Nanobody variants against a bacterial acylphosphatase

Target, bacterial acylphosphatase: MEQLHCWIRGRVQGVWFRASTRNEGAQLGLTGWARNLADGRVEVVAQGERERLEAFLAWLHQGPPGARVDGVESHWEPVGEELAEFGVRT

Starting nanobody (numbered sequentially, not by an antibody scheme): EVQLLESGGGEVQPGGSLRLSCAASGFTVSDNLMSWYRQAPGKQREWVSTIVRDGFTRYAESVKGRFTISRDNAKNTLYLQMSSLRAEDTAVYYCARFDIRPRGDYHVSDLVWGQGTLVTVKP

Backbone model:
Amino acid sequence: MEQLHCWIRGRVQGVWFRASTRNEGAQLGLTGWARNLADGRVEVVAQGERERLEAFLAWLHQGPPGARVDGVESHWEPVGEELAEFGVRT
Amino acid sequence: EVQLLESGGGEVQPGGSLRLSCAASGFTVSDNLMSWYRQAPGKQREWVSTIVRDGFTRYAESVKGRFTISRDNAKNTLYLQMSSLRAEDTAVYYCARFDIRPRGDYHVSDLVWGQGTLVTVKP
């Protein structure tokens, strides 16, 4: 189990990004969360198998149909608290 | 140098089939996360399908059951088998390698694209 921490910039708020990210993460068997940041980015944490996390990271570059993703930065971290589900945070 | 060369596009009637190929050089397809994307005229590029290194596959909802991603490691080639084609599948199709690179304490990621191959499904 590994942890991936991401920051997504672009037109990514107000376009169902957090909900779509939760759904994609859950379909890949990942746990985590997504939240909007005040600066317009979306912040995401995901936990799971490395190969599924890589597929998830690739998906973040596309996002849902209404989004325009201009970039994704990420950090591979030690797993801290194990999360039980993929959620949306505020 | 890294290259991705798509081929196999063309005109087809609704309900028809095509197989797209993406010949890769400069890297090994099976060691990489590989994807297909498409871009219809006047639209943003959209994700179609992904195959990860261990062979797990994912598909966009609009193509599930109709498209199949695969690879041939001996030929270092990625494929997209398309069937039951519809007018809305008309697009330039791109293969892509997902590239994850360290940068200090963080990673940056990009998609490395091929040149594309045009698929036209006639009305």

Every structure here is predicted, and every binding outcome comes from scoring the modelled interface rather than from measurement.

The first mutant carries Y106R in the binder's CDR3 and is predicted to bind far better than the start. The tyrosine rests against target W7, S74 and H75. Arginine keeps the W7 contact and forms a salt bridge with target E73, which probably outweighs its proximity to the like-charged target R41. The pose also shifts, bringing binder V52 against target E51 and E54, so the gain may not be entirely local. This mutant becomes the running best.

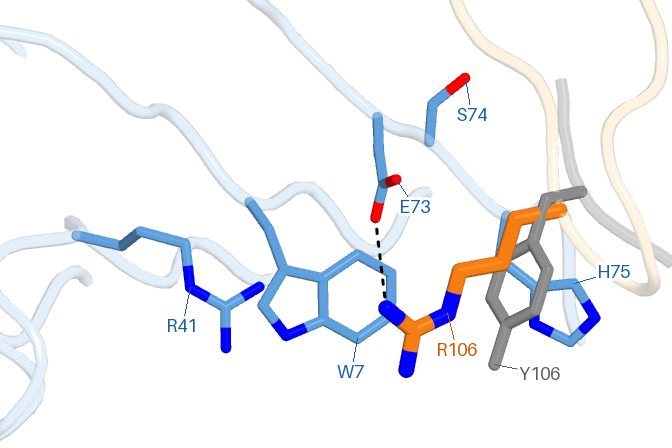
Binder Y106R beside target W7, R41, E73, S74 and H75, with the old side chain gray, the new one orange and target residues blue. These views use one predicted model apiece and draw its polar contacts as dashes; a bond that most other predictions lack is treated as absent in the text.

R58M in CDR2, together with R103Y in CDR3, ranks far worse than the running best. Binder R58 makes a salt bridge with target E24 and a hydrogen bond to Q27. Methionine gives up both, keeping only nonpolar contact with target L28 and adding A55. At binder position 103, tyrosine lies against target E73, which arginine only grazes. The lost polar bonds are a plausible cause, although neither substitution is tested alone.

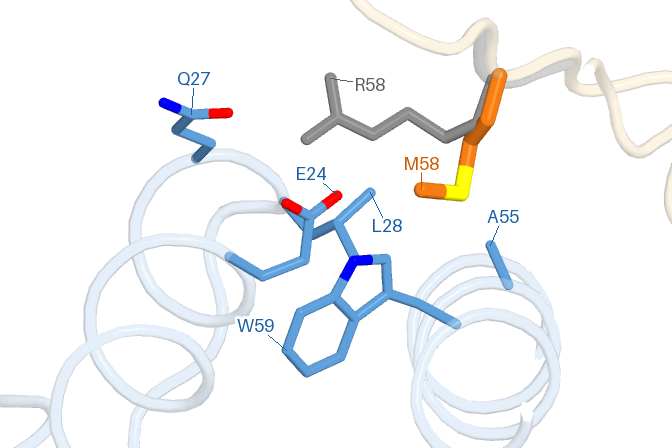
Binder R58M with target E24, Q27, L28, A55 and W59.

The CDR2 pair V52R and F56Q is strongly disfavored by the calculation. In the running best, binder V52 sits against target E51, E54 and A55, while F56 covers target L28, E51, R52 and A55. The mutant cannot be placed reliably, so its contacts are unknown. A long arginine may crowd this helical surface, and glutamine may be a poor replacement for the broad aromatic ring.

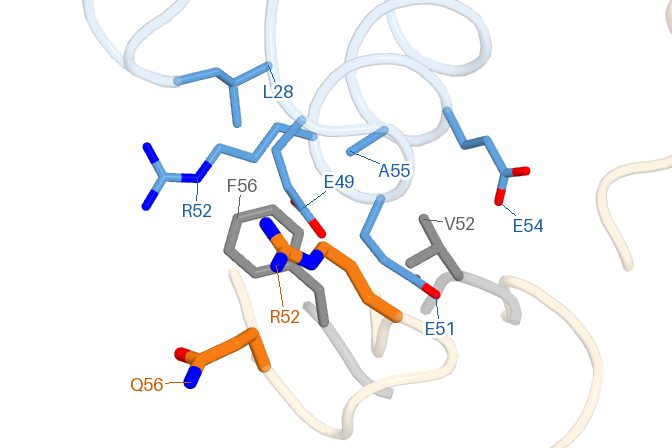
Binder V52R and F56Q with target L28, E49, E51, R52, E54 and A55.

D105L, in CDR3, is predicted to bind far more weakly. Aspartate and leucine both make a hydrogen bond involving backbone with target H75, and the contacts do not explain the drop. An effect on the loop's shape or solvation is possible.

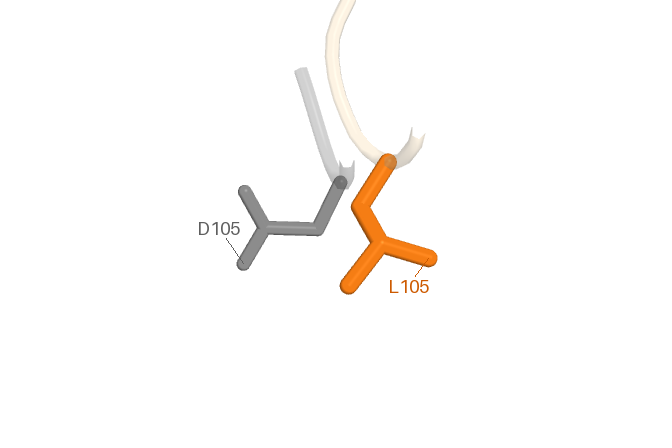
Binder D105L, with no target residue near enough to be drawn.

Combining D54S in CDR2 with F98L in CDR3 gives a mutant that ranks better. Binder D54 holds a negative charge near target E51, and serine replaces that pairing with a hydrogen bond. Leucine at binder position 98 keeps the contact with target H61 but loses A58. Elsewhere, binder R101 and P102 gain backbone hydrogen bonds with the target, while D105 and S109 lose hydrogen bonds. Relief of charge repulsion is a reasonable explanation, though the two effects cannot be separated. Both substitutions are carried forward.

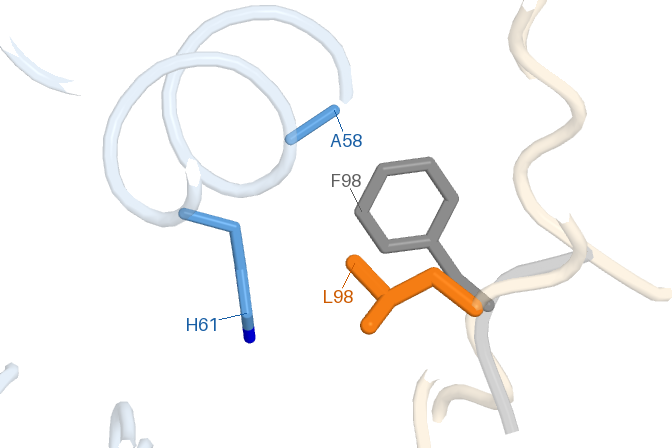
Binder F98L with target A58 and H61.

R106Q is inferior by the score to this new running best. Arginine lies along target W7, E73 and H75 and pairs its charge with E73. Glutamine touches and hydrogen bonds to H75 but lets go of the other two. The result suggests that a bond to H75 does not make up for the loss of E73 and W7.

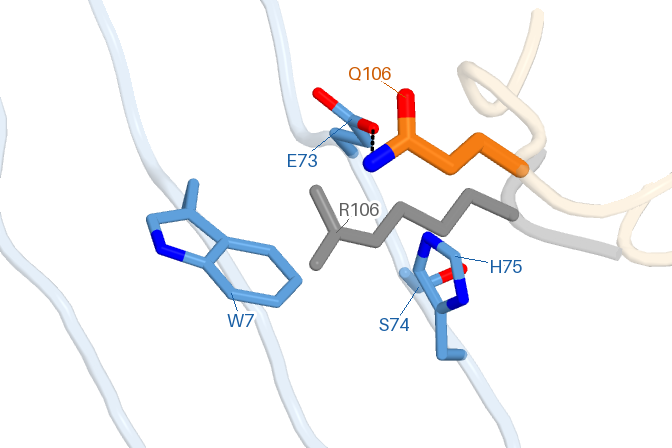
Binder R106Q with target W7, E73, S74 and H75.

With S54R and R106I together, the nanobody is predicted to bind far worse. Arginine at binder position 54 touches target E51, but loses serine's hydrogen bond and forms no salt bridge despite the opposite charge. Isoleucine at 106 gives up target W7, E73 and H75 and instead bonds backbone to backbone with target V72, suggesting that the loop sits differently. Either substitution could be responsible.

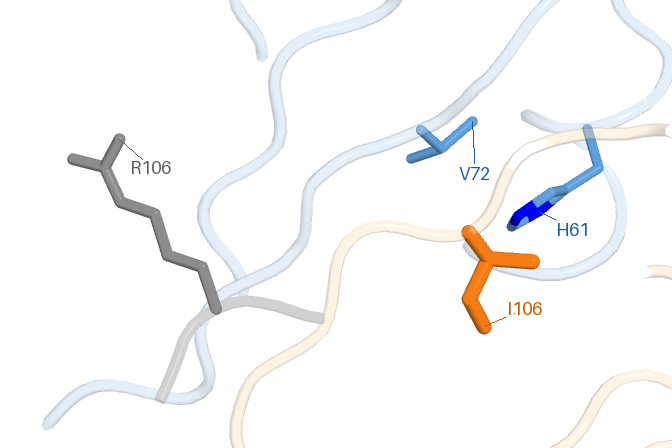
Binder R106I with target H61 and V72, the old binder superimposed on the new pose.

L33I in CDR1 plus V52T in CDR2 ranks about the same as the running best. Isoleucine meets target E54 as leucine does. Threonine, close to valine in shape, keeps target E54 and A55 while losing E51. Other changes may offset one another: binder L98, D105 and S109 gain contacts as R53 and I100 lose some with target E54. Neither substitution is kept.

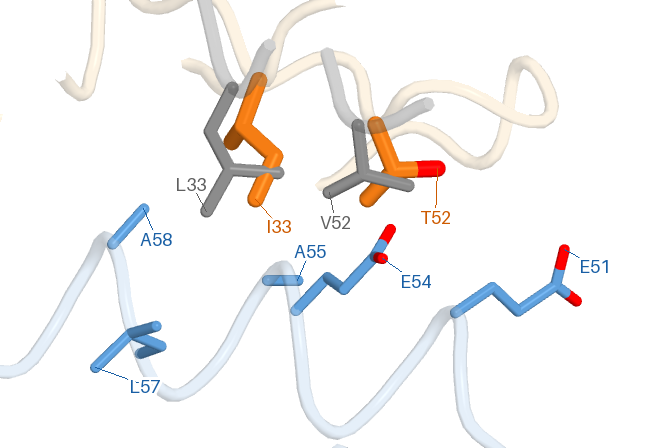
Binder V52T and L33I with target E51, E54, A55, L57 and A58.

L33M alone also leaves predicted binding essentially unchanged and is not kept. Methionine rests on target E54, with the same exchange of surrounding contacts as in the previous mutant. Binder position 33 seems to accept several hydrophobic side chains of similar size.

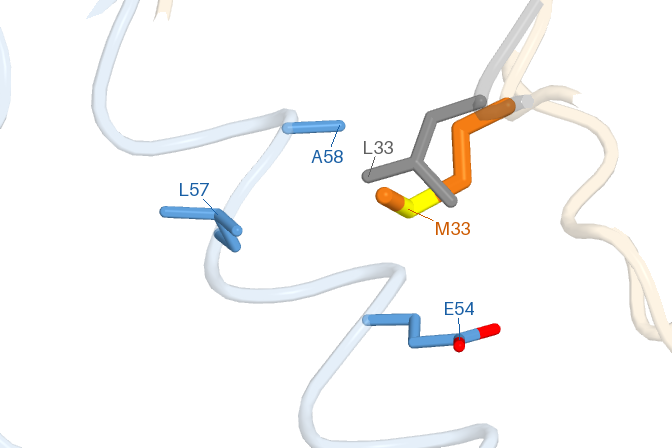
Binder L33M with target E54, L57 and A58.

The calculation strongly disfavors R58Y. Tyrosine stays against target L28 but loses the salt bridge with E24 and the hydrogen bond to Q27. Binder S54 also loses its bond to target E51. Taken with the earlier methionine mutant, this suggests that covering L28 is not enough and that binder position 58 needs a polar link to this helix.

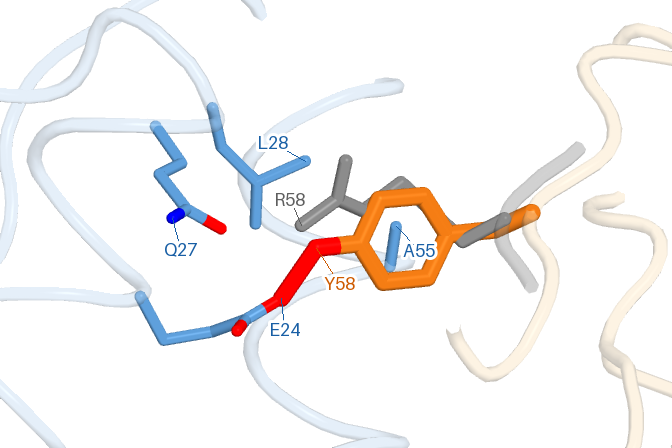
Binder R58Y with target E24, Q27, L28 and A55.

R53S in CDR2 with G104P in CDR3 is far inferior by the score. Serine removes a positive charge near target R50, but also reduces arginine's salt bridge and packing with target E54 to a hydrogen bond. Proline loses glycine's backbone hydrogen bond with target H75 and hardly reaches that residue, while binder R101, P102 and H107 lose backbone hydrogen bonds too. The cost may come from the missing salt bridge, from proline constraining the loop, or from both.

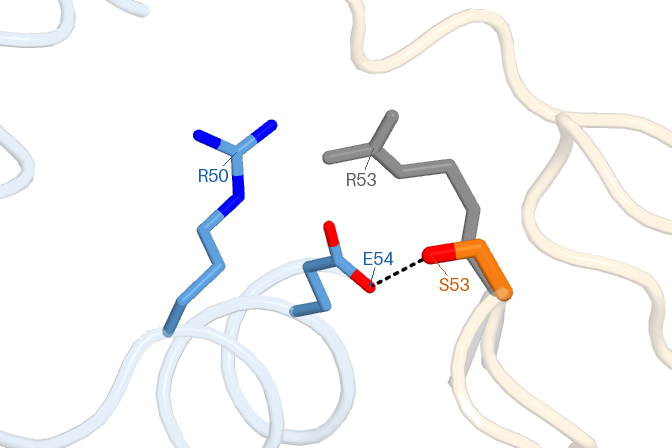
Binder R53S with target R50 and E54.

R58H together with H107Y in CDR3 is predicted to bind more tightly. Histidine at binder position 58 hydrogen bonds to target E24 in place of the salt bridge and touches both L28 and A55. It releases target Q27, which binder framework residue E61 picks up. Tyrosine at 107 preserves the main-chain pairing with target S74 and adds contact with W76. The added aromatic packing and the retained link to E24 may both help, but neither is isolated. The pair joins the running best.

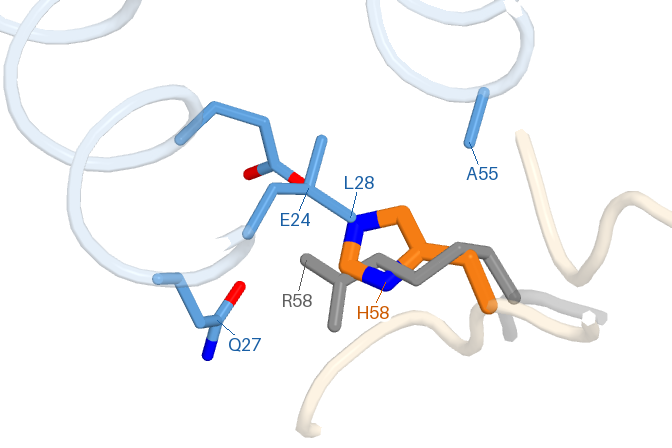
Binder R58H with target E24, Q27, L28 and A55.

H58N scores about level with the running best, and histidine stays. Asparagine keeps the hydrogen bond to target E24 and the contact with L28, losing only A55. Arginine, histidine and asparagine all bond to E24, whereas methionine and tyrosine do not, so that bond appears to matter more than a positive charge or a ring.

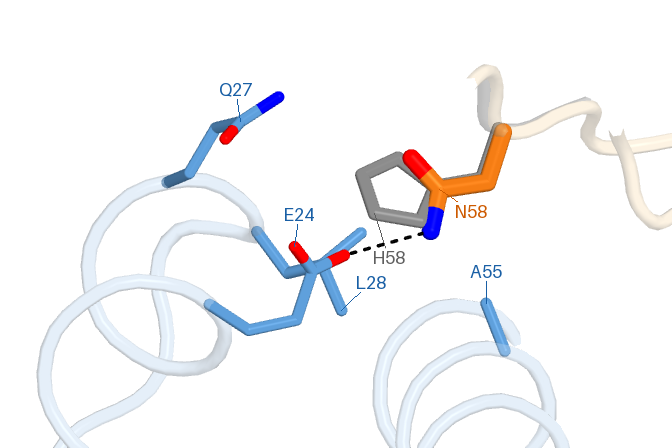
Binder H58N with target E24, Q27, L28 and A55.

The mutant with R53A and the CDR3 substitution S109E ranks far worse. Alanine loses the salt bridge with target E54 and makes no lasting contact of its own. Glutamate at 109 keeps the main-chain bond with target V72, but trades serine's hydrogen bonds with H61 for one to S74 and contact with L57. Both mutants that remove binder R53 fare badly, which points to its salt bridge, although each carries a second substitution.

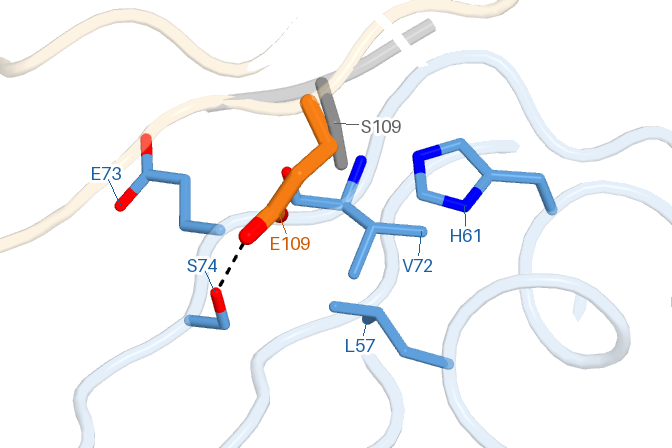
Binder S109E with target L57, H61, V72, E73 and S74.

R106H is neither favored nor disfavored to any clear degree, so arginine is retained. Histidine covers the same target residues, W7, E73 and H75, and makes a hydrogen bond to E73 in place of the salt bridge. A polar bond to E73 thus seems sufficient alongside this packing. Tyrosine, glutamine and isoleucine all lack that bond in their models.

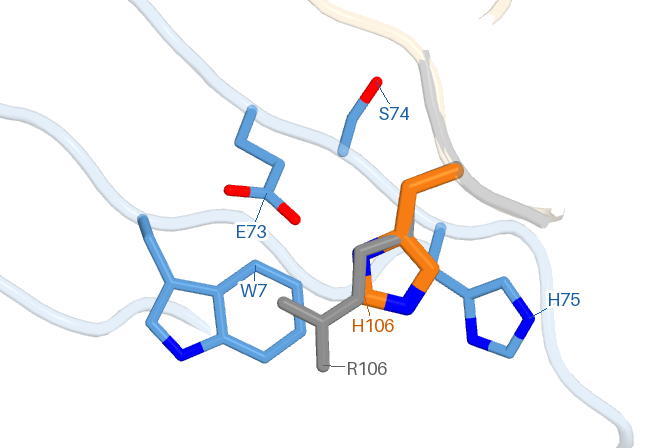
Binder R106H with target W7, E73, S74 and H75.

Y107G with S109V is predicted to bind far more weakly. Glycine maintains the main-chain pairing with target S74 but has no side chain to lay against W76. Valine touches target H61 yet loses serine's hydrogen bonds with H61 and V72, and the intervening binder V108 comes away from target E73. Both substitutions plausibly loosen the hold of CDR3 on the target strand, in unknown proportions.

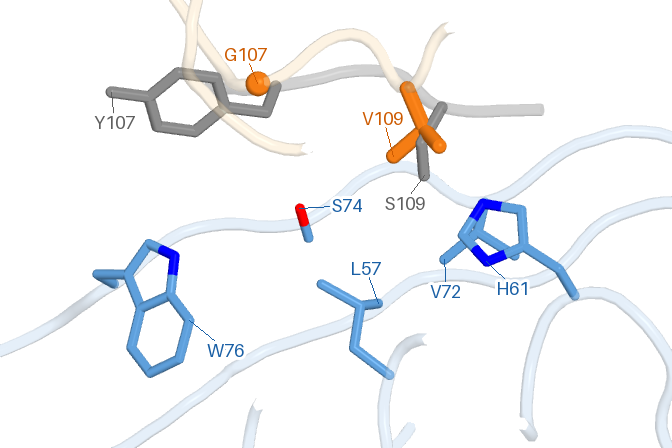
Binder S109V and Y107G with target L57, H61, V72, S74 and W76.

The best design overall carries D54S, R58H, F98L, Y106R and H107Y. It ranks far better than the start, and its interface is predicted with confidence.

Its sequence: EVQLLESGGGEVQPGGSLRLSCAASGFTVSDNLMSWYRQAPGKQREWVSTIVRSGFTHYAESVKGRFTISRDNAKNTLYLQMSSLRAEDTAVYYCARLDIRPRGDRYVSDLVWGQGTLVTVKP

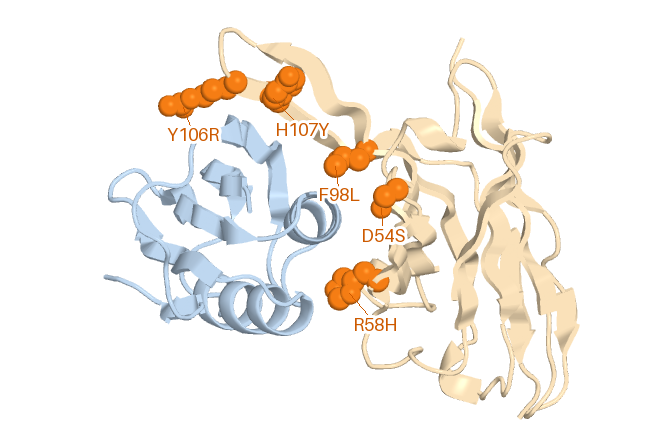
The whole final complex, with the target pale blue, the binder pale orange and the side chains that differ from the start as orange spheres.

Against this target, the predictions favor a binder whose CDR3 runs along the target strand from V72 to W76. The clearest single gain is at binder position 106, where arginine or histidine can bond to target E73 while lying against W7. Binder Y107 and S109 pair their backbones with the strand, and the favored combination has an aromatic ring on target W76 and a small polar residue bonding to target H61. Binder L98 adds hydrophobic contact with the neighboring helix.

On the target's helices, the predictions favor a hydrogen-bond donor at binder position 58 that reaches target E24, whether histidine, asparagine or arginine. Paired substitutions give less direct support for a compact valine or threonine at binder position 52, arginine at 53 facing target E54, neutral serine at 54 beside target E51, and phenylalanine at 56. Binder position 33 tolerates leucine, isoleucine or methionine. Framework Y37 and W47 of the binder rest against target Q62, but their preferences are untested.

The calculations argue against trading the polar bonds to target E24 or E73 for packing alone, and against leucine in place of binder D105. With the caution due to paired substitutions, they also argue against an acid beside target E51, arginine at binder position 52 or 54, proline at 104, and cutting back the side chains at 53 and 107.